# Mutating a nanobody against thioredoxin

The target is thioredoxin from Neorickettsia: MDLITELKPTDRIALEDDQLSIVEFYLPTCKACNNFASTYEELAQENQEVKFYKMNVTSSKGESPSQTWKVRAVPTVAVFAGSVSPDNELARILGNKPKETIQRLLEEYKPS

The starting nanobody, numbered sequentially rather than by an antibody scheme, is: EVQLVESGGGLVQAGGSLRLSCVASGINVRRRAFAWYRQPPGNERDWVATIRAKGTEYADSVKGRFTVSRDNAKNTLYLQMNSLEPEDTATYYCWDKLYEIWGQGTLVTVSS

Structure prediction before any mutation:
């Protein structure tokens, strides 16, 4: 079962207010993103109460996903409370970081 | 555009109370990390309090007298200041941790 869902940059996911979501912003050509993939998959497996997403931030005509989501580096992971939309972001981590670093971020925001 | 706008400052007698507000726009305050800082006249900006998803922290000098809270419906942060002392005289700022954005500040003057 695929625990990580691909989002389009225009998707806005409406979830219950207590639902925690995490999004990896990536580019298909990003080596650091490819190297991060196994870490992200392990996190998704170990935290199934959290909704895991990824989003390709490649620009297209009339669309600047990196501007919309304020992504200045890839990979970037960001956590959201309830709705997945730009104004509901709680925190983010830039770069290919160790699993433990991302796990601490998730623990900070999970419902108690 | 993310903005933080503080209000509620003024002149108050020692021993009195005051509630500061910080209205956010462009972001939701729910579960997001913010801090209050203050800058006494002629001094550096000092940390006062932090509100996070899972708790609050206070500087020793204000612990027990100040309380930070949020109203998600009004998208507003509050700093309740009780038992005010002349040493609490300062311009108070709210600060968004994620984007490192400051408000304009609100002046609190505590007289003897």
């Amino acid at each position: 079962m695929d625990l990580i869902t691909e989002l389009k940059p225009t998707d806005r996911i409406a979830l219950e207010d207590d639902q925690l979501s995490i999004v990896e912003f990536y580019l298909p050509t990003c080596k650091a993103c490819n190297n991060f993939a196994s870490t992200y998959e392990e996190l998704a497996q170990e935290n199934q109460e959290v909704k895991f997403y990824k989003m390709n931030v490649t620009s297209s005509k009339g669309e600047s996903p990196s501007q919309t989501w304020k992504v200045r580096a890839v990979p970037t992971v960001a956590v959201f409370a309830g709705s997945v939309s730009p104004d509901n972001e709680l925190a983010r981590i830039l770069g290919n970081k160790p699993k433990e670093t991302i796990q601490r971020l998730l623990e900070e925001y999970k419902p108690s | 555009e993310v903005q933080l706008v503080e209000s509620g400052g003024g002149l108050v007698q020692a021993g009195g109370s005051l509630r500061l507000s910080c209205v956010a726009s462009g972001i939701n305050v729910r579960r997001r990390a913010f801090a209050w800082y203050r800058q006494p006249p002629g001094n550096e900006r000092d940390w006062v309090a932090t509100i996070r998803a899972k708790g609050t922290e206070y500087a020793d000098s204000v612990k027990g007298r100040f309380t930070v809270s949020r109203d998600n419906a009004k998208n507003t942060l509050y700093l309740q200041m009780n038992s005010l002392e002349p040493e609490d005289t300062a311009t108070y700022y709210c600060w968004d941790k994620l984007y490192e954005i400051w408000g304009q500040g609100t002046l609190v003057t505590v007289s003897s």

All structures and outcomes here are computed predictions, and none has been tested by experiment.

## 1. R32->K

The starting nanobody is our working design. Its R32, in CDR1, hydrogen-bonds to the backbone of target E89, and we replace it with lysine. The R32->K variant is predicted to bind far less strongly than the working design. It has no reliable placement on the target. Since lysine keeps the positive charge, the reach or hydrogen-bonding geometry of arginine's guanidinium group probably matters. R32 stays.

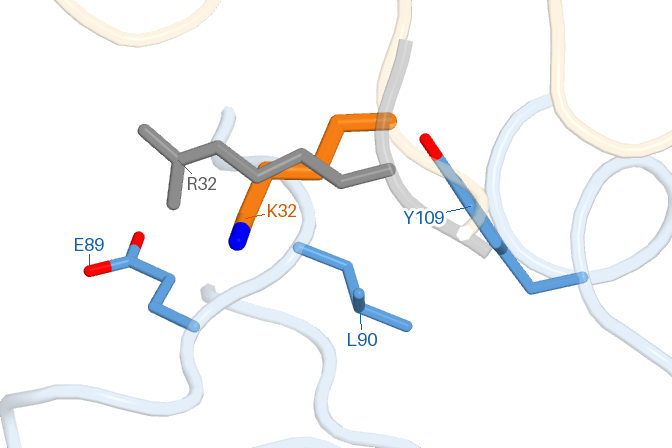
R32->K, with the old side chain in gray, the new one in orange, and target E89, L90 and Y109 in blue. In every panel, a dashed line is a polar contact in that particular model; only those that persist from model to model count as bonds in the text.

## 2. R30->T

Binder R30, also in CDR1, lies against target D17 and A81 and hydrogen-bonds to both backbones. With R30->T, the predicted affinity falls below that of the working design. Threonine only grazes target A81 and L90, and the hydrogen bonds are gone. A short, neutral side chain seems poorly equipped to engage the acidic D17, so we keep arginine.

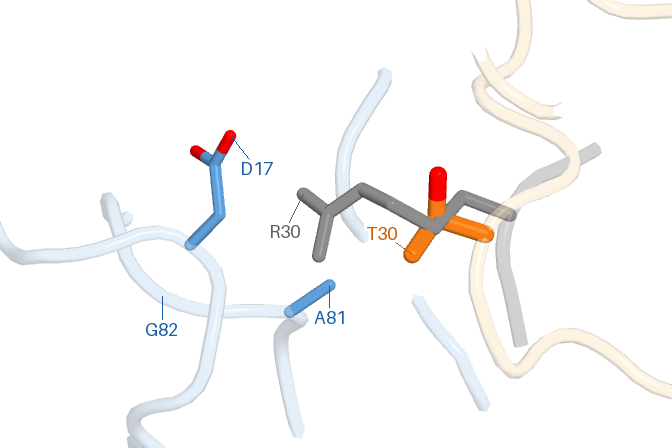
R30->T beside target D17, A81 and G82.

## 3. R30->W

Here a bulky aromatic replaces the same arginine, with its packing and hydrogen bonds to target D17 and A81. The R30->W mutation reduces the modelled affinity and is set aside. Tryptophan still rests against both target residues but hydrogen-bonds to neither. Filling the space is apparently insufficient, which points to a role for arginine's charge or polar contacts.

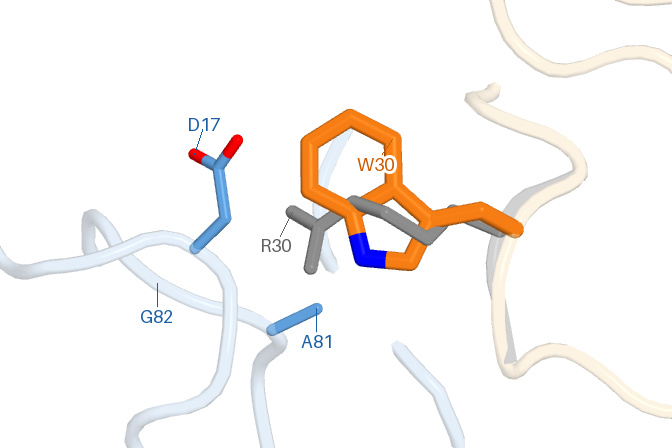
R30->W with target D17, A81 and G82.

## 4. A33->P

A33, in the binder's CDR1, makes only glancing contact with Y109 on a target helix. The A33->P variant appears, in the prediction, to bind less strongly than the working design. Proline brushes target L90 as well as Y109, without gaining any substantial contact. The contacts do not explain the loss, though proline's constrained backbone and missing amide hydrogen could disturb the loop. Alanine remains.

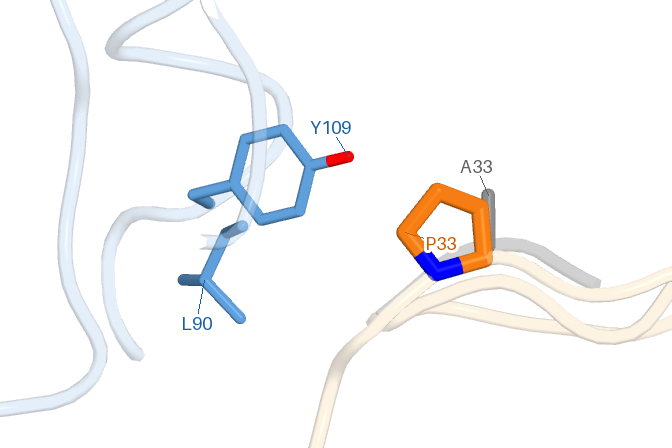
A33->P near target L90 and Y109.

## 5. I27->H

Binder I27, in CDR1, just reaches D87 in a target loop. With I27->H, the computed affinity drops, and isoleucine is retained.

Histidine finds no lasting contact, and the effects spread. Binder N28 loses its hydrogen bonds to target D87 and N88, and binder R30 stops packing against target D17. In exchange, the backbone of binder R31 gains a hydrogen bond to target Y109, while binder R32 and R52 settle against target L90 and E108, respectively. This suggests that residue 27 helps position CDR1, and that the new contacts cannot make up for those lost.

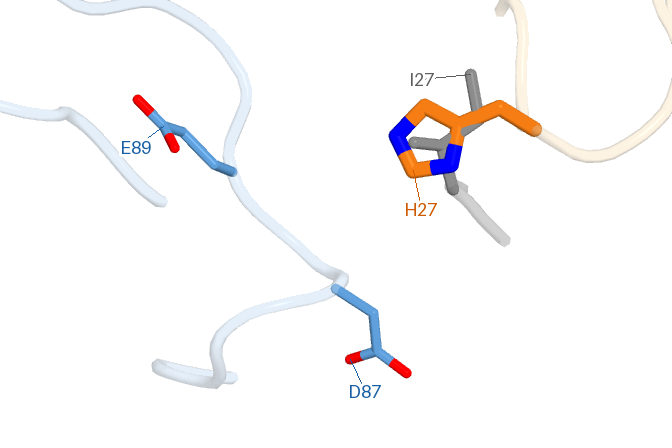
I27->H alongside target D87 and E89.

## 6. N28->D

N28 in the binder's CDR1 shares a main-chain hydrogen bond with target D87 and also hydrogen-bonds to target N88. The N28->D mutation sharply reduces predicted affinity and is discarded. No trustworthy complex emerges from which to read new contacts. Aspartate has nearly the shape of asparagine, so a plausible culprit is its negative charge beside a target loop that already carries D87 and E89.

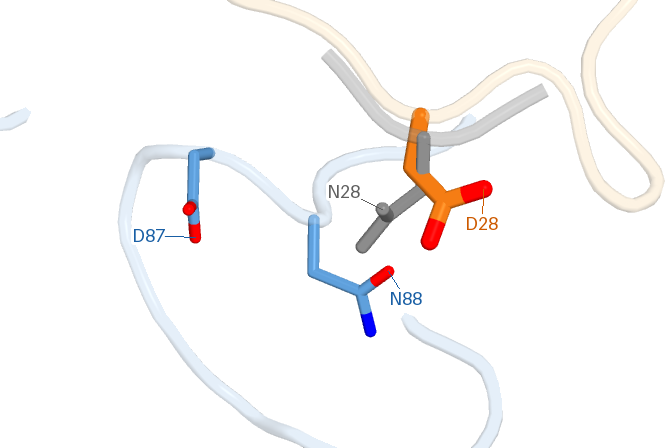
N28->D next to target D87 and N88.

## 7. L98->M

In the binder's CDR3, L98 sits against target E89 and the strand residues A91 and R92. The L98->M variant is expected to bind much more weakly than the working design. Its position on the target is too uncertain to assign contacts. Methionine is hydrophobic too, but unbranched and more flexible, so this patch may depend on leucine's particular shape. We keep L98.

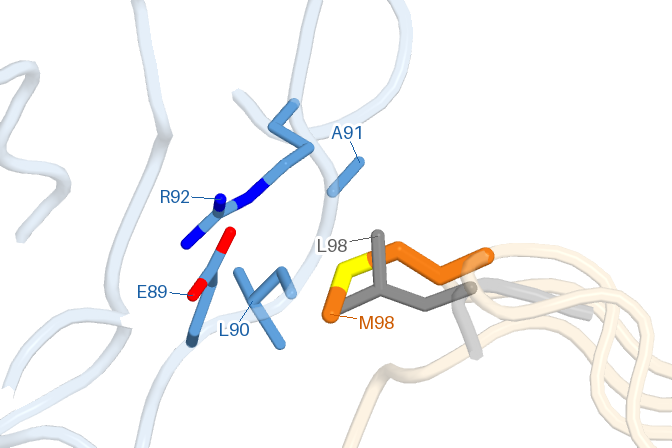
L98->M with target E89, L90, A91 and R92.

## 8. R52->S

Binder R52, in CDR2, forms a salt bridge with E108 on the target helix. With R52->S, the modelled affinity declines. Serine makes no persistent contact, and nearby binder K54 loses its hydrogen bond to the backbone of target K110. Removing the charge pair probably loosens CDR2 at this end of the helix. The working design keeps R52.

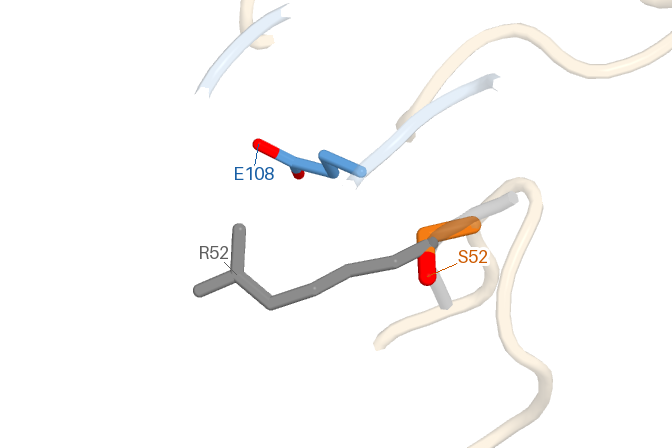
R52->S and target E108.

## 9. R30->K

We return to binder R30, which packs against target D17 and A81 and bonds to their backbones. The R30->K mutation is roughly neutral for predicted affinity. Lysine trades those contacts for a salt bridge with target D17. Set beside the losses with threonine and tryptophan, this suggests that a long, positive side chain is what counts, with some freedom in how it engages. With no clear gain, arginine stays.

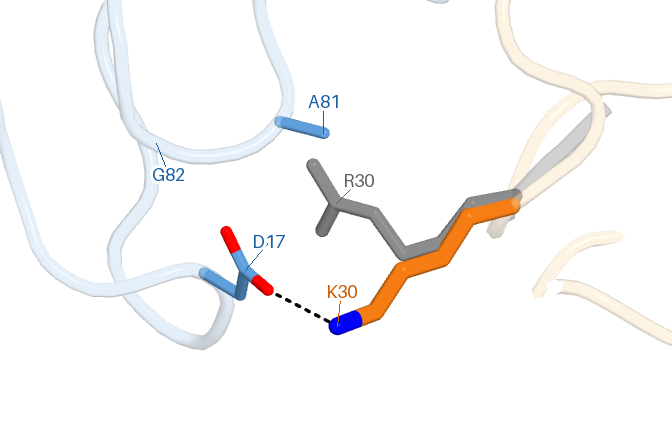
R30->K near target D17, A81 and G82.

## 10. R32->Y

Tyrosine now replaces binder R32, the hydrogen-bond partner of the target's E89 backbone. The prediction has the R32->Y variant binding far less strongly than the working design, and we leave it behind. No dependable binding mode is found. Tyrosine can donate a hydrogen bond, but its rigid, neutral ring presumably cannot present a donor the way arginine does.

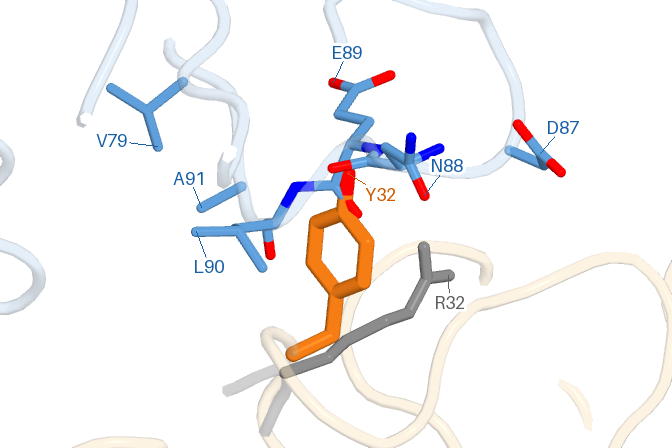
R32->Y, overlaid on the working design's pose, with target V79 and D87 through A91.

## 11. N28->G

This design removes the side chain of binder N28, the residue that hydrogen-bonds to target D87 and N88. With N28->G, the computed affinity falls steeply, so the working design is unchanged. The nanobody can no longer be placed with confidence. Glycine could in principle keep the main-chain bond to target D87, so I suspect that a side chain is needed to engage target N88 or to restrain CDR1.

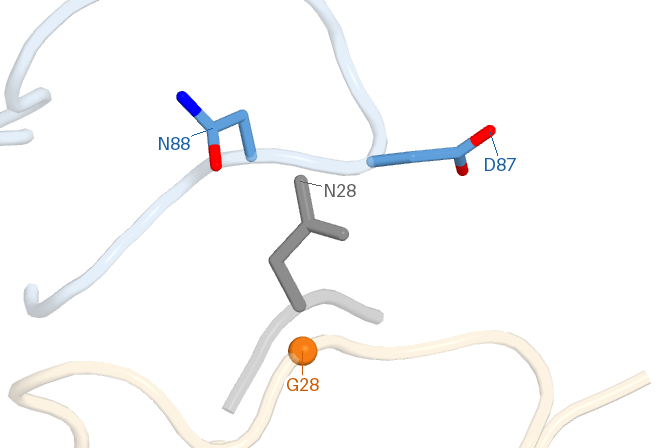
N28->G beside target D87 and N88.

## 12. R32->P

Next, proline goes in at binder position 32, where arginine bonds to the backbone of target E89. The R32->P mutation greatly reduces predicted affinity and is dropped. There is no convincing docked arrangement to inspect. Proline cannot donate a hydrogen bond and may distort the loop, but since lysine and tyrosine also fare badly, losing the guanidinium group is the simplest explanation.

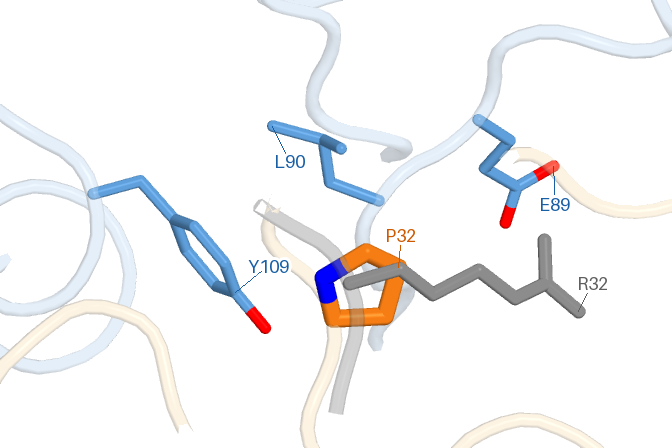
R32->P with target E89, L90 and Y109.

## 13. A53->Y

Binder A53, in CDR2, rests against target Y109. It seems from the prediction that the A53->Y variant binds about as strongly as the working design. Tyrosine leans on the same target residue and picks up no additional partner. There appears to be room for a large ring here but little for it to do, and we retain alanine.

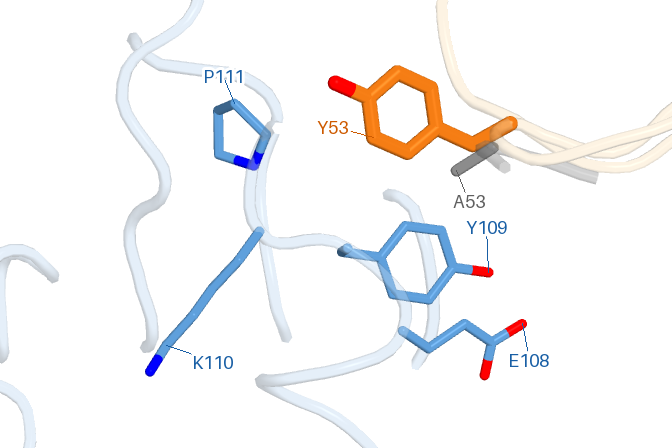
A53->Y alongside target E108, Y109, K110 and P111.

## 14. N28->Y

An aromatic ring now replaces the amide of binder N28, whose hydrogen-bond partners are target D87 and N88. With N28->Y, the predicted affinity rises, and this becomes the working design.

Y28 preserves the main-chain bond to target D87 and, although the bond to N88 is lost, packs against both residues. Binder R30 takes up a hydrogen bond to target N88 while releasing the backbone of target A81. The gain plausibly comes from laying a broad, uncharged surface against this loop, something neither aspartate nor glycine offers. The shift in R30 may contribute too.

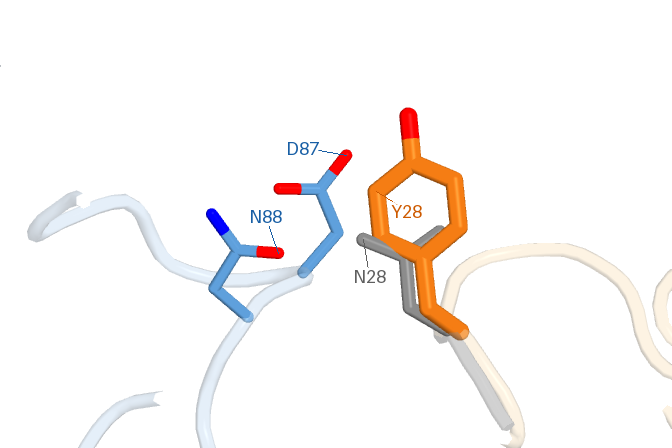
N28->Y next to target D87 and N88.

## 15. R31->L

In the working design, which now carries Y28, the CDR1 residue R31 hydrogen-bonds to the backbones of target D17, Q19 and Y109 and lies against target A81 and L90. The R31->L mutation enhances the modelled affinity and is carried forward along with Y28.

Leucine gives up those hydrogen bonds and nestles against target L90 and Y109. Binder R30 meanwhile switches back from target N88 to the backbone of A81. My reading is that this spot, between a strand leucine and a helix tyrosine, suits a well-fitting hydrophobic group. Arginine is costly to strip of water, and its hydrogen bonds may not repay that cost.

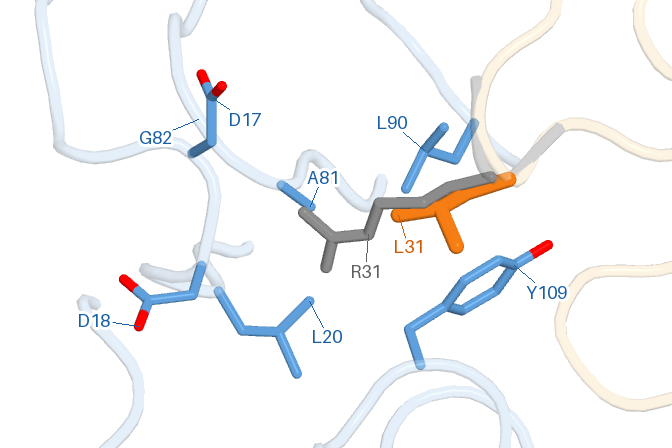
R31->L among target residues including D17, A81, L90 and Y109.

## 16. L31->I

The binder's new L31, packed against target L90 and Y109, is exchanged for its isomer. The L31->I variant is predicted to bind much less strongly than the working design. Isoleucine touches the same target residues, so the contacts alone do not account for the drop. Branching closer to the backbone may spoil the fit or strain CDR1, implying that hydrophobicity is not enough. Leucine stays.

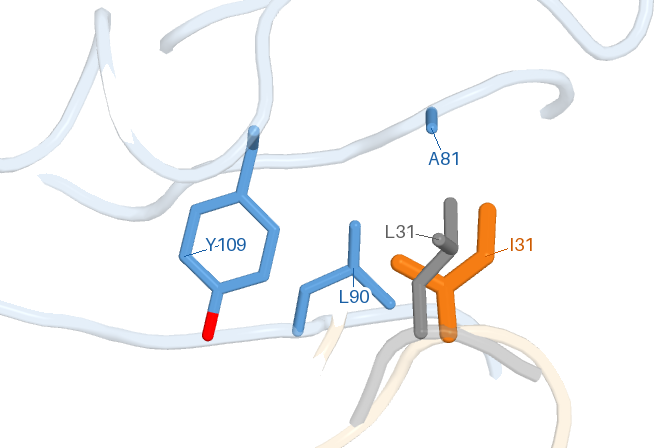
L31->I with target A81, L90 and Y109.

## 17. I27->V

Binder I27, still only skimming target D87, is shortened by one carbon. With I27->V, the computed affinity stays about where it is in the working design. Valine makes the same faint contact. Unlike histidine, it preserves a branched aliphatic side chain, which may be all that is needed to support the loop. The working design keeps isoleucine.

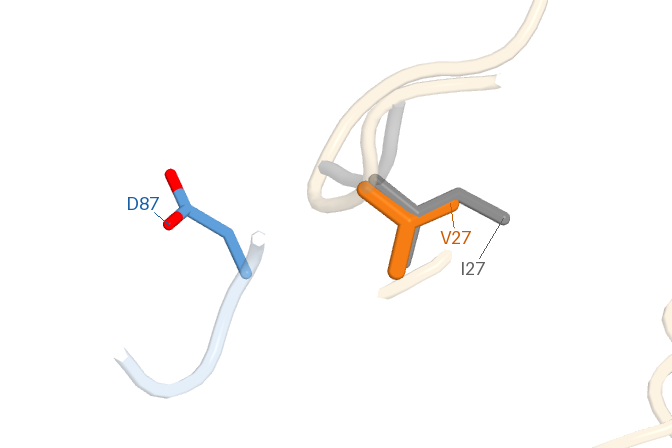
I27->V near target D87.

## 18. R32->Y

Tyrosine is tried again at binder position 32, now with Y28 and L31 in place and the arginine still bonded to the backbone of target E89. The R32->Y mutation severely reduces predicted affinity, and R32 is kept. Once more the variant has no credible placement on the target. The two adopted mutations apparently do not relieve the dependence on this arginine.

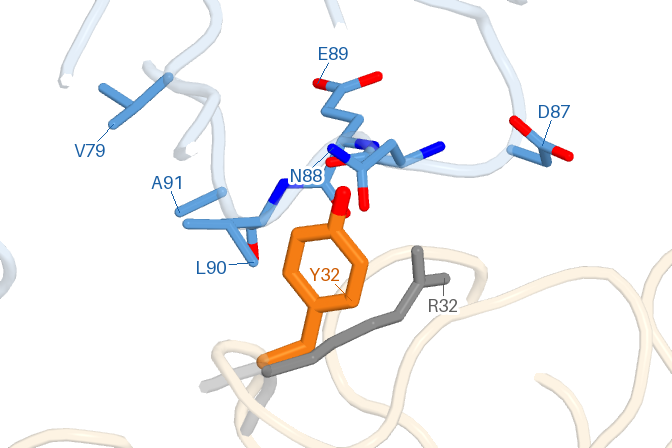
R32->Y, superimposed on the working design's pose, with target V79 and D87 through A91.

## What the predictions favor

The best design overall carries N28->Y and R31->L: EVQLVESGGGLVQAGGSLRLSCVASGIYVRLRAFAWYRQPPGNERDWVATIRAKGTEYADSVKGRFTVSRDNAKNTLYLQMNSLEPEDTATYYCWDKLYEIWGQGTLVTVSS

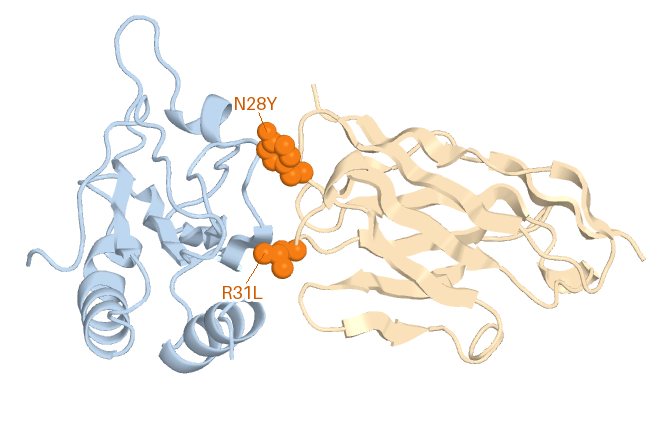
The whole complex, with the target in pale blue, the binder in pale orange, and the side chains from N28->Y and R31->L as orange spheres.

This design is predicted to bind far more strongly than the starting nanobody, although confidence in its modelled interface is only moderate.

CDR1 carries much of that interface. The predictions favor tyrosine at binder position 28, covering target D87 and N88 while keeping the main-chain hydrogen bond, and leucine at 31, against target L90 and Y109. They favor arginine at 32, bonded to the backbone of target E89, over every replacement tried. Binder position 30 prefers a long, positive side chain near target D17 and A81, with lysine about matching arginine in the starting background. Position 27 accepts isoleucine or valine.

In the binder's CDR3, leucine is favored at 98, against target E89, A91 and R92. Its neighbor Y99, never mutated, contacts target K70 and E89. In CDR2, position 53 tolerates alanine or tyrosine against target Y109, and K54, also never mutated, engages target E107, E108, K110 and S112. Arginine is preferred to serine at binder position 52, although its starting salt bridge with target E108 is not among the best design's main contacts.

The predictions argue against aspartate or glycine at binder position 28, threonine or tryptophan at 30, histidine at 27 and proline at 32 or 33. They also warn against assuming that a conservative mutation is safe: R32->K, L31->I and L98->M all bring large predicted losses. At those positions, this target appears to favor a particular side-chain shape as well as a particular chemistry.